# Side-chain edits in a minibinder against a bacterial nucleotidyltransferase domain protein

The target is a bacterial polymerase beta nucleotidyltransferase domain-containing protein.

Target sequence: MDSERLGAVARTHRIRLLLQFGSTVTGRTHPGSDVDLAVLLDRRPESLDAQLDLVSDVASLLPGREADVSIINGADPLFLKQVTERCRLLYGSERALHELQIYAWKRYQDHRRFLAMEREYVVRKVDAVGR

Starting binder sequence: GRLLVELIYKLPNFPFPLRFRFWLYFAPPESEDDIRAVALEGVKRFARNRFGYDGFDDLDDIDDLDDDDENGRIFRSIYEQTLDQLRRAQ

Co-folded model of the target and the binder:
């Protein structure tokens, strides 16, 4: 990844963190596997069209690879946990990442308490709801 | 059930479409109203998780979107693609 290009994209879109996660971090490289990228912005997005431009710019940082880009400012607790528990920091500060990881853990613990009260969300997929 | 939804969105000023994939999870729908509700809630979750955008979280009816608003046009396009794929999977 070109660090000069990365810096320009990050400034243009006000990216605070760029993280790599998923199987490309945990299972090493597979030919043809998409690269899962997570973007944390300085503030919550107010525009879908601007975010489509962001996704396009970030994906362009990985020529020759398919990138699956997510802007995580509004991510639900399960997705946020998936992103932060095993990730690689590509842009941003270690401090900002640690703060995000702490936040993600707290959100996930609150979510677990909610699921324990409802008894259906601690287990895997939503398709078990009717069982 | 679950469905892998594949979305294509063509930006006005770029020659190549953007592609997205997400998993949609749902109880088996029993009506067209159920199918539409599953699609709408799924797209809201997708927008939050993928774009950090929650501007339509309080939307109850897709027909209340303002098609003169770019966010509304994008959201409707994503919804219609999701709904179409969900219908075909039933």
């Amino acid at each position: 990844m070109d660090s000069e290009r990365l810096g320009a994209v990050a400034r243009t879109h006000r990216i605070r963190l760029l993280l790599q996660f998923g199987s490309t971090v945990t299972g090493r490289t597979h030919p043809g596997s998409d690269v899962d990228l997570a973007v944390l912005l300085d503030r919550r997005p107010e525009s879908l069209d601007a975010q489509l431009d962001l996704v396009s710019d970030v994906a362009s940082l990985l020529p020759g690879r398919e990138a699956d880009v997510s802007i995580i400012n509004g991510a639900d607790p399960l997705f946020l946990k998936q992103v932060t528990e095993r990730c690689r920091l590509l842009y941003g500060s270690e401090r900002a990442l640690h703060e995000l990881q702490i936040y993600a853990w707290k959100r996930y613990q609150d979510h677990r308490r909610f699921l324990a009260m409802e008894r259906e969300y601690v287990v895997r997929k939503v398709d078990a709801v009717g069982r | 059930g679950r469905l892998l939804v594949e979305l294509i969105y063509k930006l006005p000023n770029f020659p190549f479409p953007l592609r997205f994939r997400f998993w949609l999870y749902f109880a088996p729908p029993e009506s067209e109203d159920d199918i539409r509700a599953v699609a709408l809630e799924g797209v809201k979750r997708f927008a939050r998780n993928r774009f950090g955008y929650d501007g339509f979280d309080d939307l109850d009816d897709i027909d209340d979107l303002d098609d003169d608003d770019e966010n509304g046009r994008i959201f409707r396009s994503i919804y219609e693609q999701t709904l179409d794929q969900l219908r075909r999977a039933q």

Every structure and every change in binding described here is a computed prediction, with no laboratory measurement behind it.

## F51R

Problem: Binder Phe51, in helix 1, rests against target Leu48, Gln51, Leu52 and Val55. Is predicted binding preserved in the F51R design?

Solution: No, it falls far below that of the starting design, and no reliable pose emerges. This largely nonpolar patch probably cannot accommodate a charge.

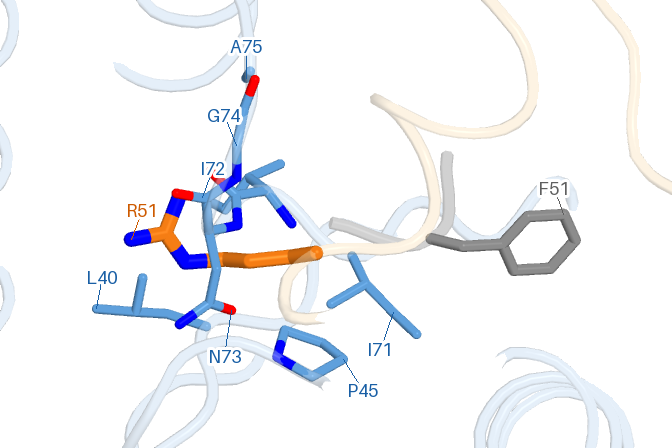
F51R overlaid on the earlier pose, with the old side chain gray, the new one orange, and target residues including Pro45 and Ile71 blue. Dashes in these pictures mark polar contacts in a single prediction; the text goes by what most predictions agree on, which may be fewer bonds.

## N49R

Problem: Binder Asn49, in helix 1, hydrogen-bonds to the side chain and backbone of target Asp76 and touches Phe79. Would the starting design be expected to bind better or worse after N49R?

Solution: Far worse, with no dependable placement on the target. Arginine may be too long to reproduce these close hydrogen bonds.

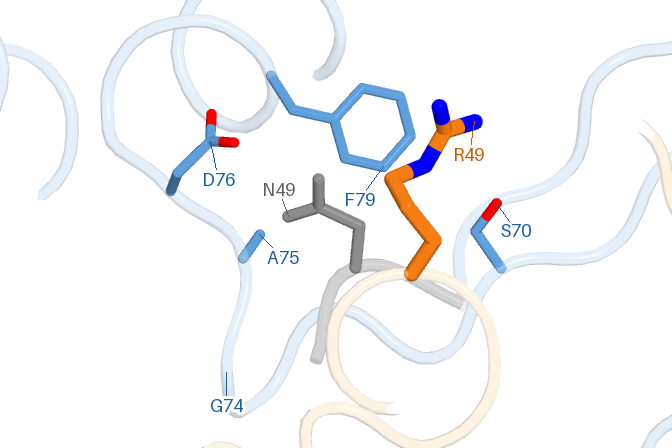
N49R overlaid on the earlier pose, near target Asp76 and Phe79.

## R45Y

Problem: Binder Arg45, also in helix 1, forms a salt bridge with target Asp76. In which direction does R45Y push predicted binding?

Solution: Steeply downward, leaving the pose uncertain. Loss of the charge pair is a plausible cause.

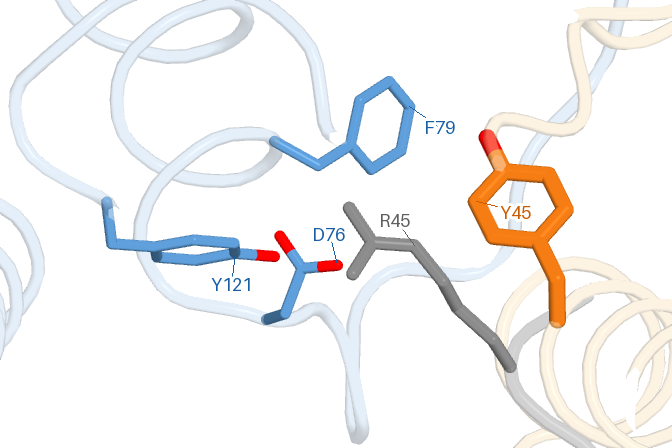
R45Y overlaid on the earlier pose, near target Asp76, Phe79 and Tyr121.

## R21K

Problem: Binder Arg21, in strand 2, pairs with target Asp34. Does modelled binding hold up after R21K?

Solution: Yes, it is essentially preserved. Lysine finds no lasting partner, which suggests that this salt bridge contributes little. The starting binder remains the best design so far.

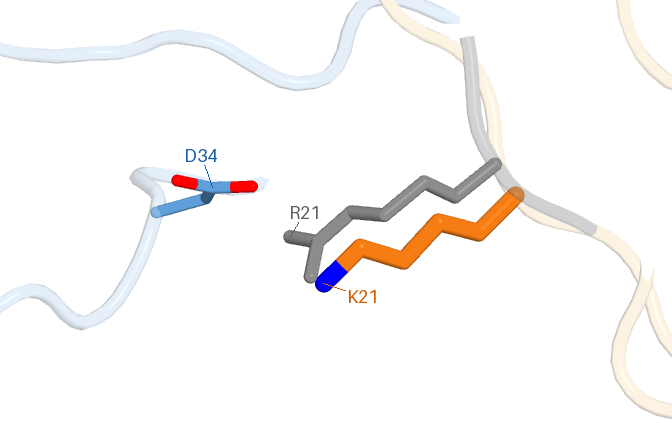
R21K beside target Asp34.

## F14K

Problem: Binder Phe14 sits in a loop, without consistent target contact. Should we expect better or worse binding after F14K?

Solution: Better, in the prediction. Lys14 lies against target Ser56 and forms a salt bridge with Asp57, apparently putting an idle position to work on an acidic surface. F14K is carried forward.

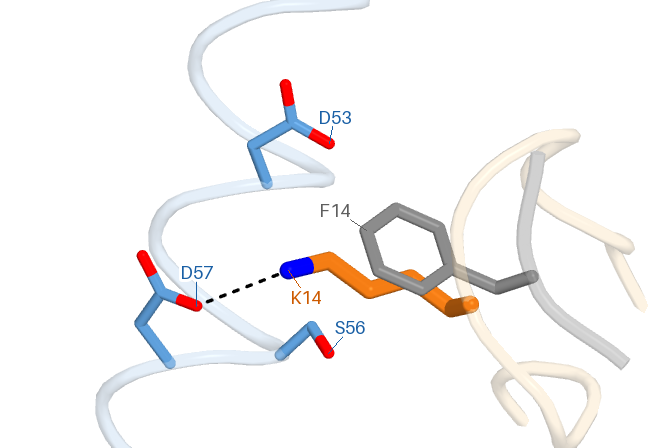
F14K beside target Asp53, Ser56 and Asp57.

## F75Y

Problem: Binder Phe75, in helix 2, only grazes target Leu48. Which way does F75Y move computed binding?

Solution: Downward from the best design so far. Tyr75 makes no regular contact, and binder Tyr53 and Asn71 stop touching target Ser47. The added hydroxyl may disturb nearby packing.

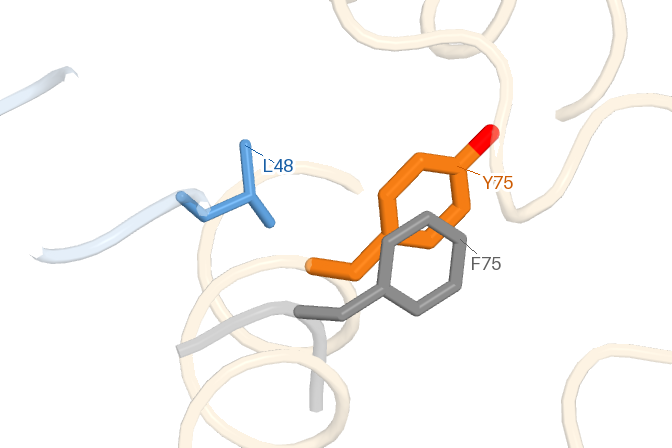
F75Y beside target Leu48.

## N71Q and F75L

Problem: In helix 2, binder Asn71 touches target Ser47 and Leu48 and hydrogen-bonds to the latter's backbone, while binder Phe75 brushes the same leucine. Is predicted binding preserved with N71Q and F75L together?

Solution: No, it is greatly reduced. Gln71 keeps those contacts and adds a hydrogen bond to target Asp49, while Leu75 loses its light touch. The contacts do not explain so large a drop, and neither edit is tested alone.

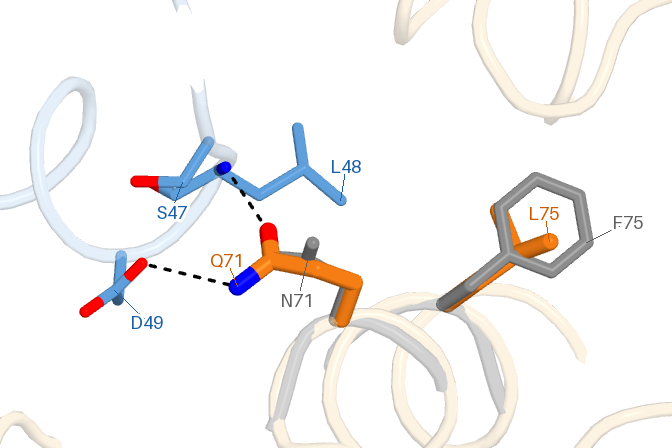
N71Q and F75L near target Ser47, Leu48 and Asp49, with the old binder overlaid on the new pose.

## F56V

Problem: Binder Phe56, in a loop, makes glancing contact with target Leu48. Would modelled binding be better or worse after F56V?

Solution: Worse, apparently. Val56 has no stable contact with the target. The phenyl ring may help support the binder's loop.

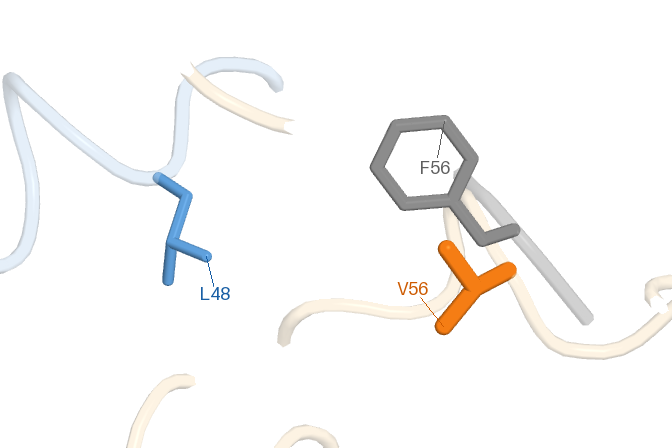
F56V beside target Leu48.

## L11M

Problem: Binder Leu11, in a loop, leans on target Leu52. In which direction does L11M push predicted binding?

Solution: Nowhere; it stays about level. Met11 retains target Leu52 and also reaches Asp53, so either nonpolar side chain seems adequate. The binder keeps Leu11.

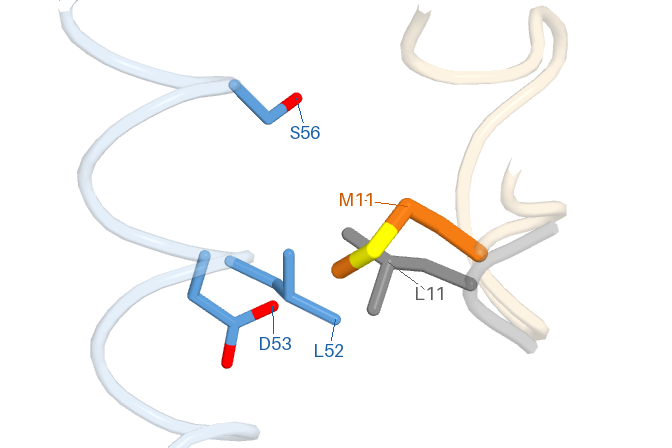
L11M beside target Leu52, Asp53 and Ser56.

## G52D

Problem: Binder Gly52, in a loop, shares a backbone hydrogen bond with target Ile71. Is computed binding preserved after G52D?

Solution: No, it is reduced. Asp52 trades that bond for contacts with target Arg44, including a salt bridge, while binder Asn49 loses target Asp76 and Phe79. The new charge pair probably cannot repay those losses.

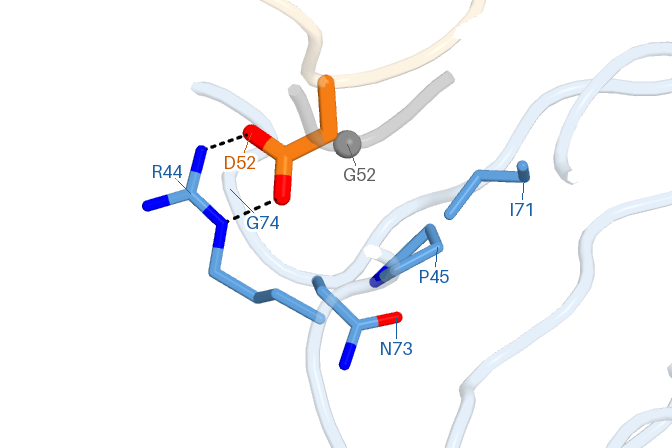
G52D near target Arg44 and Ile71.

## F75M

Problem: Return to binder Phe75, at the fringe of target Leu48. Would the design be expected to bind better or worse after F75M?

Solution: Worse. Met75 still skims target Leu48, and binder Phe56 now packs against it, so the contacts offer little explanation. Since tyrosine also does worse, phenylalanine's exact shape may matter within the binder.

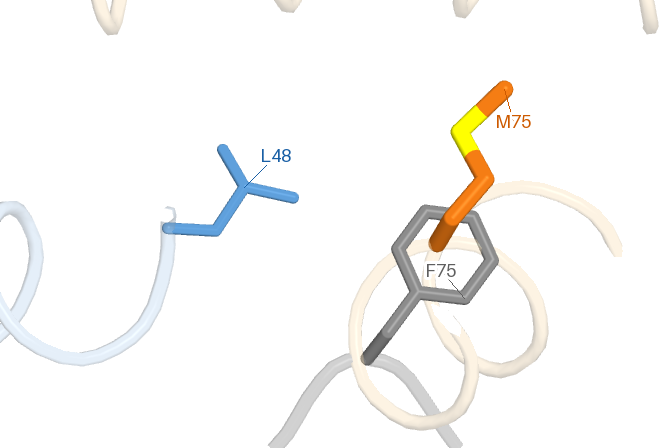
F75M beside target Leu48.

## F20V

Problem: Binder Phe20, in strand 2, covers target Leu52 and Val55. Where does F20V send predicted binding?

Solution: Sharply downward. Val20 holds neither residue, binder Tyr9 loses target Leu52, and binder Lys14 switches from target Asp57 to Asp53. Valine is probably too small to fill the space, and new salt bridges from binder Arg19 do not compensate.

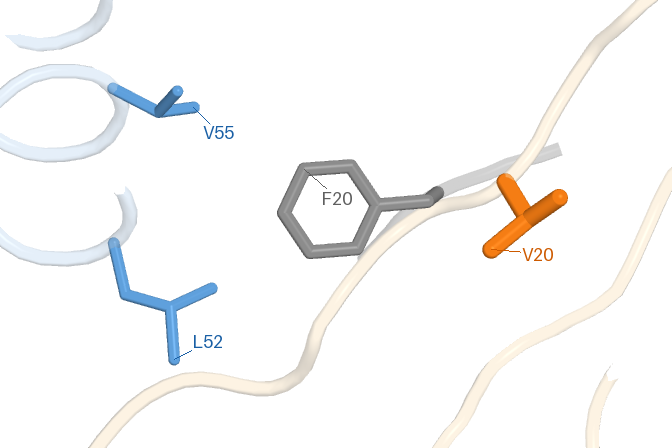
F20V beside target Leu52 and Val55.

## K14R and F56W

Problem: In the binder's loops, Lys14 meets target Ser56 and Asp57, and binder Phe56 just reaches target Leu48. Does modelled binding survive K14R and F56W intact?

Solution: No, it declines. Arg14 adds a hydrogen bond to target Ser56 and Trp56 remains peripheral, but binder Asn49 loses target Phe79. The bulkier ring may fit poorly, though the two effects cannot be separated. Neither edit is kept.

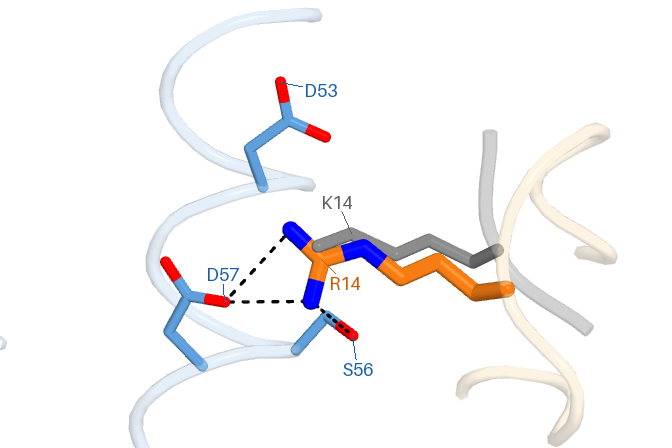
K14R beside target Asp53, Ser56 and Asp57.

## F20Y

Problem: F20Y adds a hydroxyl to the binder ring that lies on target Leu52 and Val55. Would predicted binding be better or worse?

Solution: Much worse, and no trustworthy pose is found. Burying a hydroxyl is probably costly here. Together with F20V, this suggests a need for both bulk and nonpolar character.

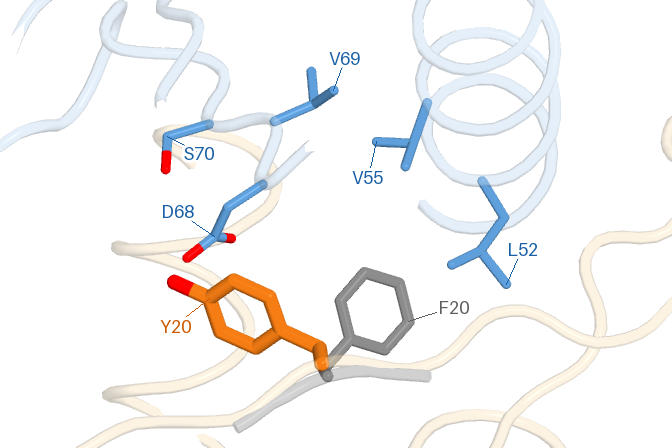
F20Y overlaid on the earlier pose, near target Leu52, Val55 and Val69.

## K14R and N71D

Problem: Binder Lys14 contacts target Ser56 and Asp57, while binder Asn71 sits against target Ser47 and Leu48. In which direction do K14R and N71D push computed binding?

Solution: Upward. Arg14 forms salt bridges with target Asp53 and Asp57 and hydrogen-bonds to Ser56. Asp71 hydrogen-bonds to target Ser47 and the backbone of Leu48 and Asp49, at the start of a helix, where exposed amide groups generally welcome a negative charge. Either edit may contribute, and both enter the best design so far.

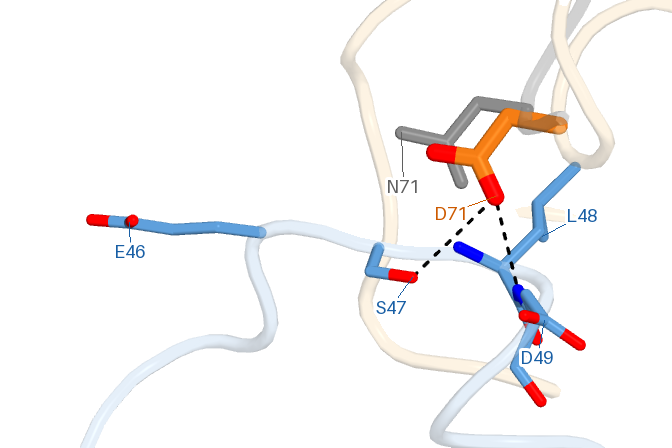
N71D beside target Glu46, Ser47, Leu48 and Asp49.

## D71Y

Problem: Binder Asp71 now caps that target helix at Ser47, Leu48 and Asp49. Is predicted binding preserved in the D71Y design?

Solution: No, it drops heavily. The pose shifts, and Tyr71 touches target Leu48 and hydrogen-bonds to Gln51 instead of the backbone. A large ring seems unable to replace a compact capping group.

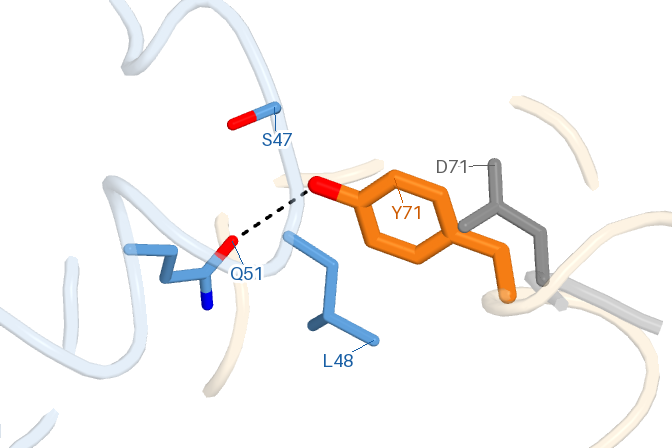
D71Y near target Ser47, Leu48 and Gln51, with the old binder overlaid on the new pose.

## N49E

Problem: Binder Asn49 still hydrogen-bonds to target Asp76. Would the binder be expected to hold on better or worse after N49E?

Solution: Far worse. Glu49 finds no steady partner, and the links from binder Gly52 to target Ile71 and from binder Asp54 to target Arg44 disappear. Charge repulsion may contribute, but arginine also fares badly, pointing to a preference for a short, neutral amide.

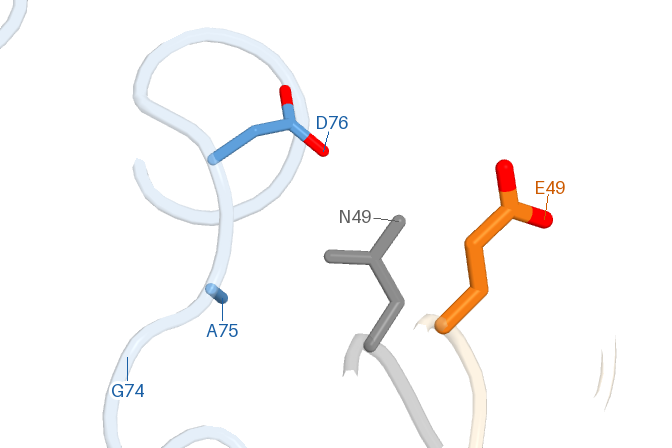
N49E beside target Gly74, Ala75 and Asp76.

## F51L

Problem: Binder Phe51 nestles among target Leu48, Gln51, Leu52 and Val55. Which way does F51L move predicted binding?

Solution: Upward, and the edit is kept. Leu51 retains both target leucines, and its backbone hydrogen-bonds to target Gln51, while binder Arg50 gains contact with target Phe79. Unlike arginine, leucine keeps the patch nonpolar, and its smaller size may let helix 1 settle more comfortably.

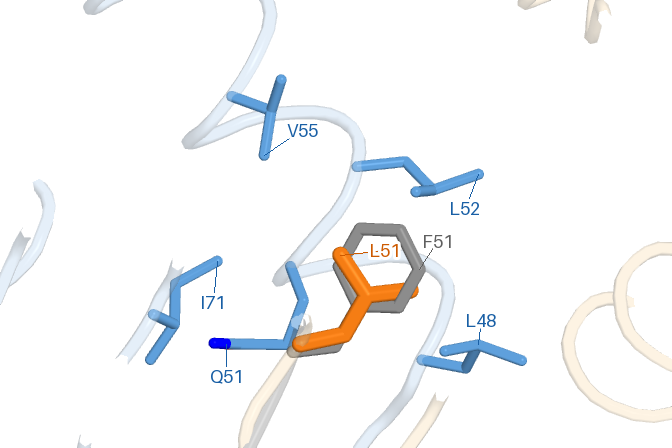
F51L near target Leu48, Gln51, Leu52 and Val55.

## What this target wants from a binder

The best design overall differs from the start by F14R, F51L and N71D, and is predicted to bind far better.

Final binder sequence: GRLLVELIYKLPNRPFPLRFRFWLYFAPPESEDDIRAVALEGVKRFARNRLGYDGFDDLDDIDDLDDDDEDGRIFRSIYEQTLDQLRRAQ

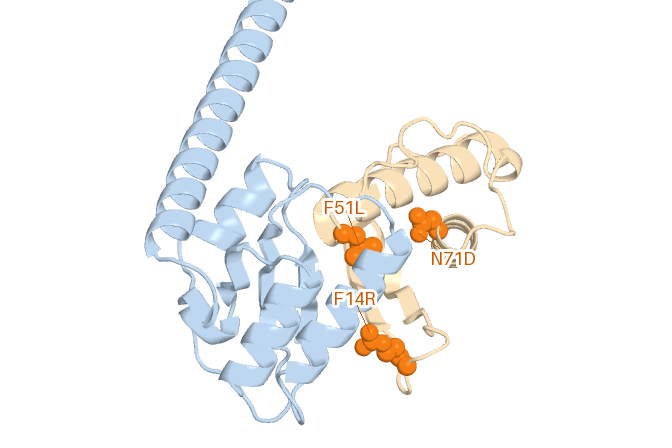
The whole final complex, with the target pale blue, the binder pale orange and the side chains that differ from the start as orange spheres.

The predictions favor a nonpolar cover over target Leu48, Leu52 and Val55, supplied by binder Tyr9, Leu11, Leu18, Phe20, Leu51, Tyr53 and Ile74. Among the residues tried, phenylalanine does best at binder position 20 and leucine at 51, while 11 also accepts methionine.

Around this core, they favor a positive side chain at binder position 14, facing target Asp53 and Asp57, and a compact hydrogen-bond acceptor at binder position 71, facing the start of the target helix. Near target Asp76, they favor keeping binder Asn49 and Arg45, although the latter's salt bridge is absent from the final model. Binder Gly52, Phe56 and Phe75 also appear worth keeping, despite little direct side-chain contact.

The predictions argue against placing a charge or an extra hydroxyl in the core, shrinking binder Phe20, or putting long or bulky residues at binder positions 49 and 71. An added salt bridge does not guarantee better predicted binding when existing contacts are lost along the way.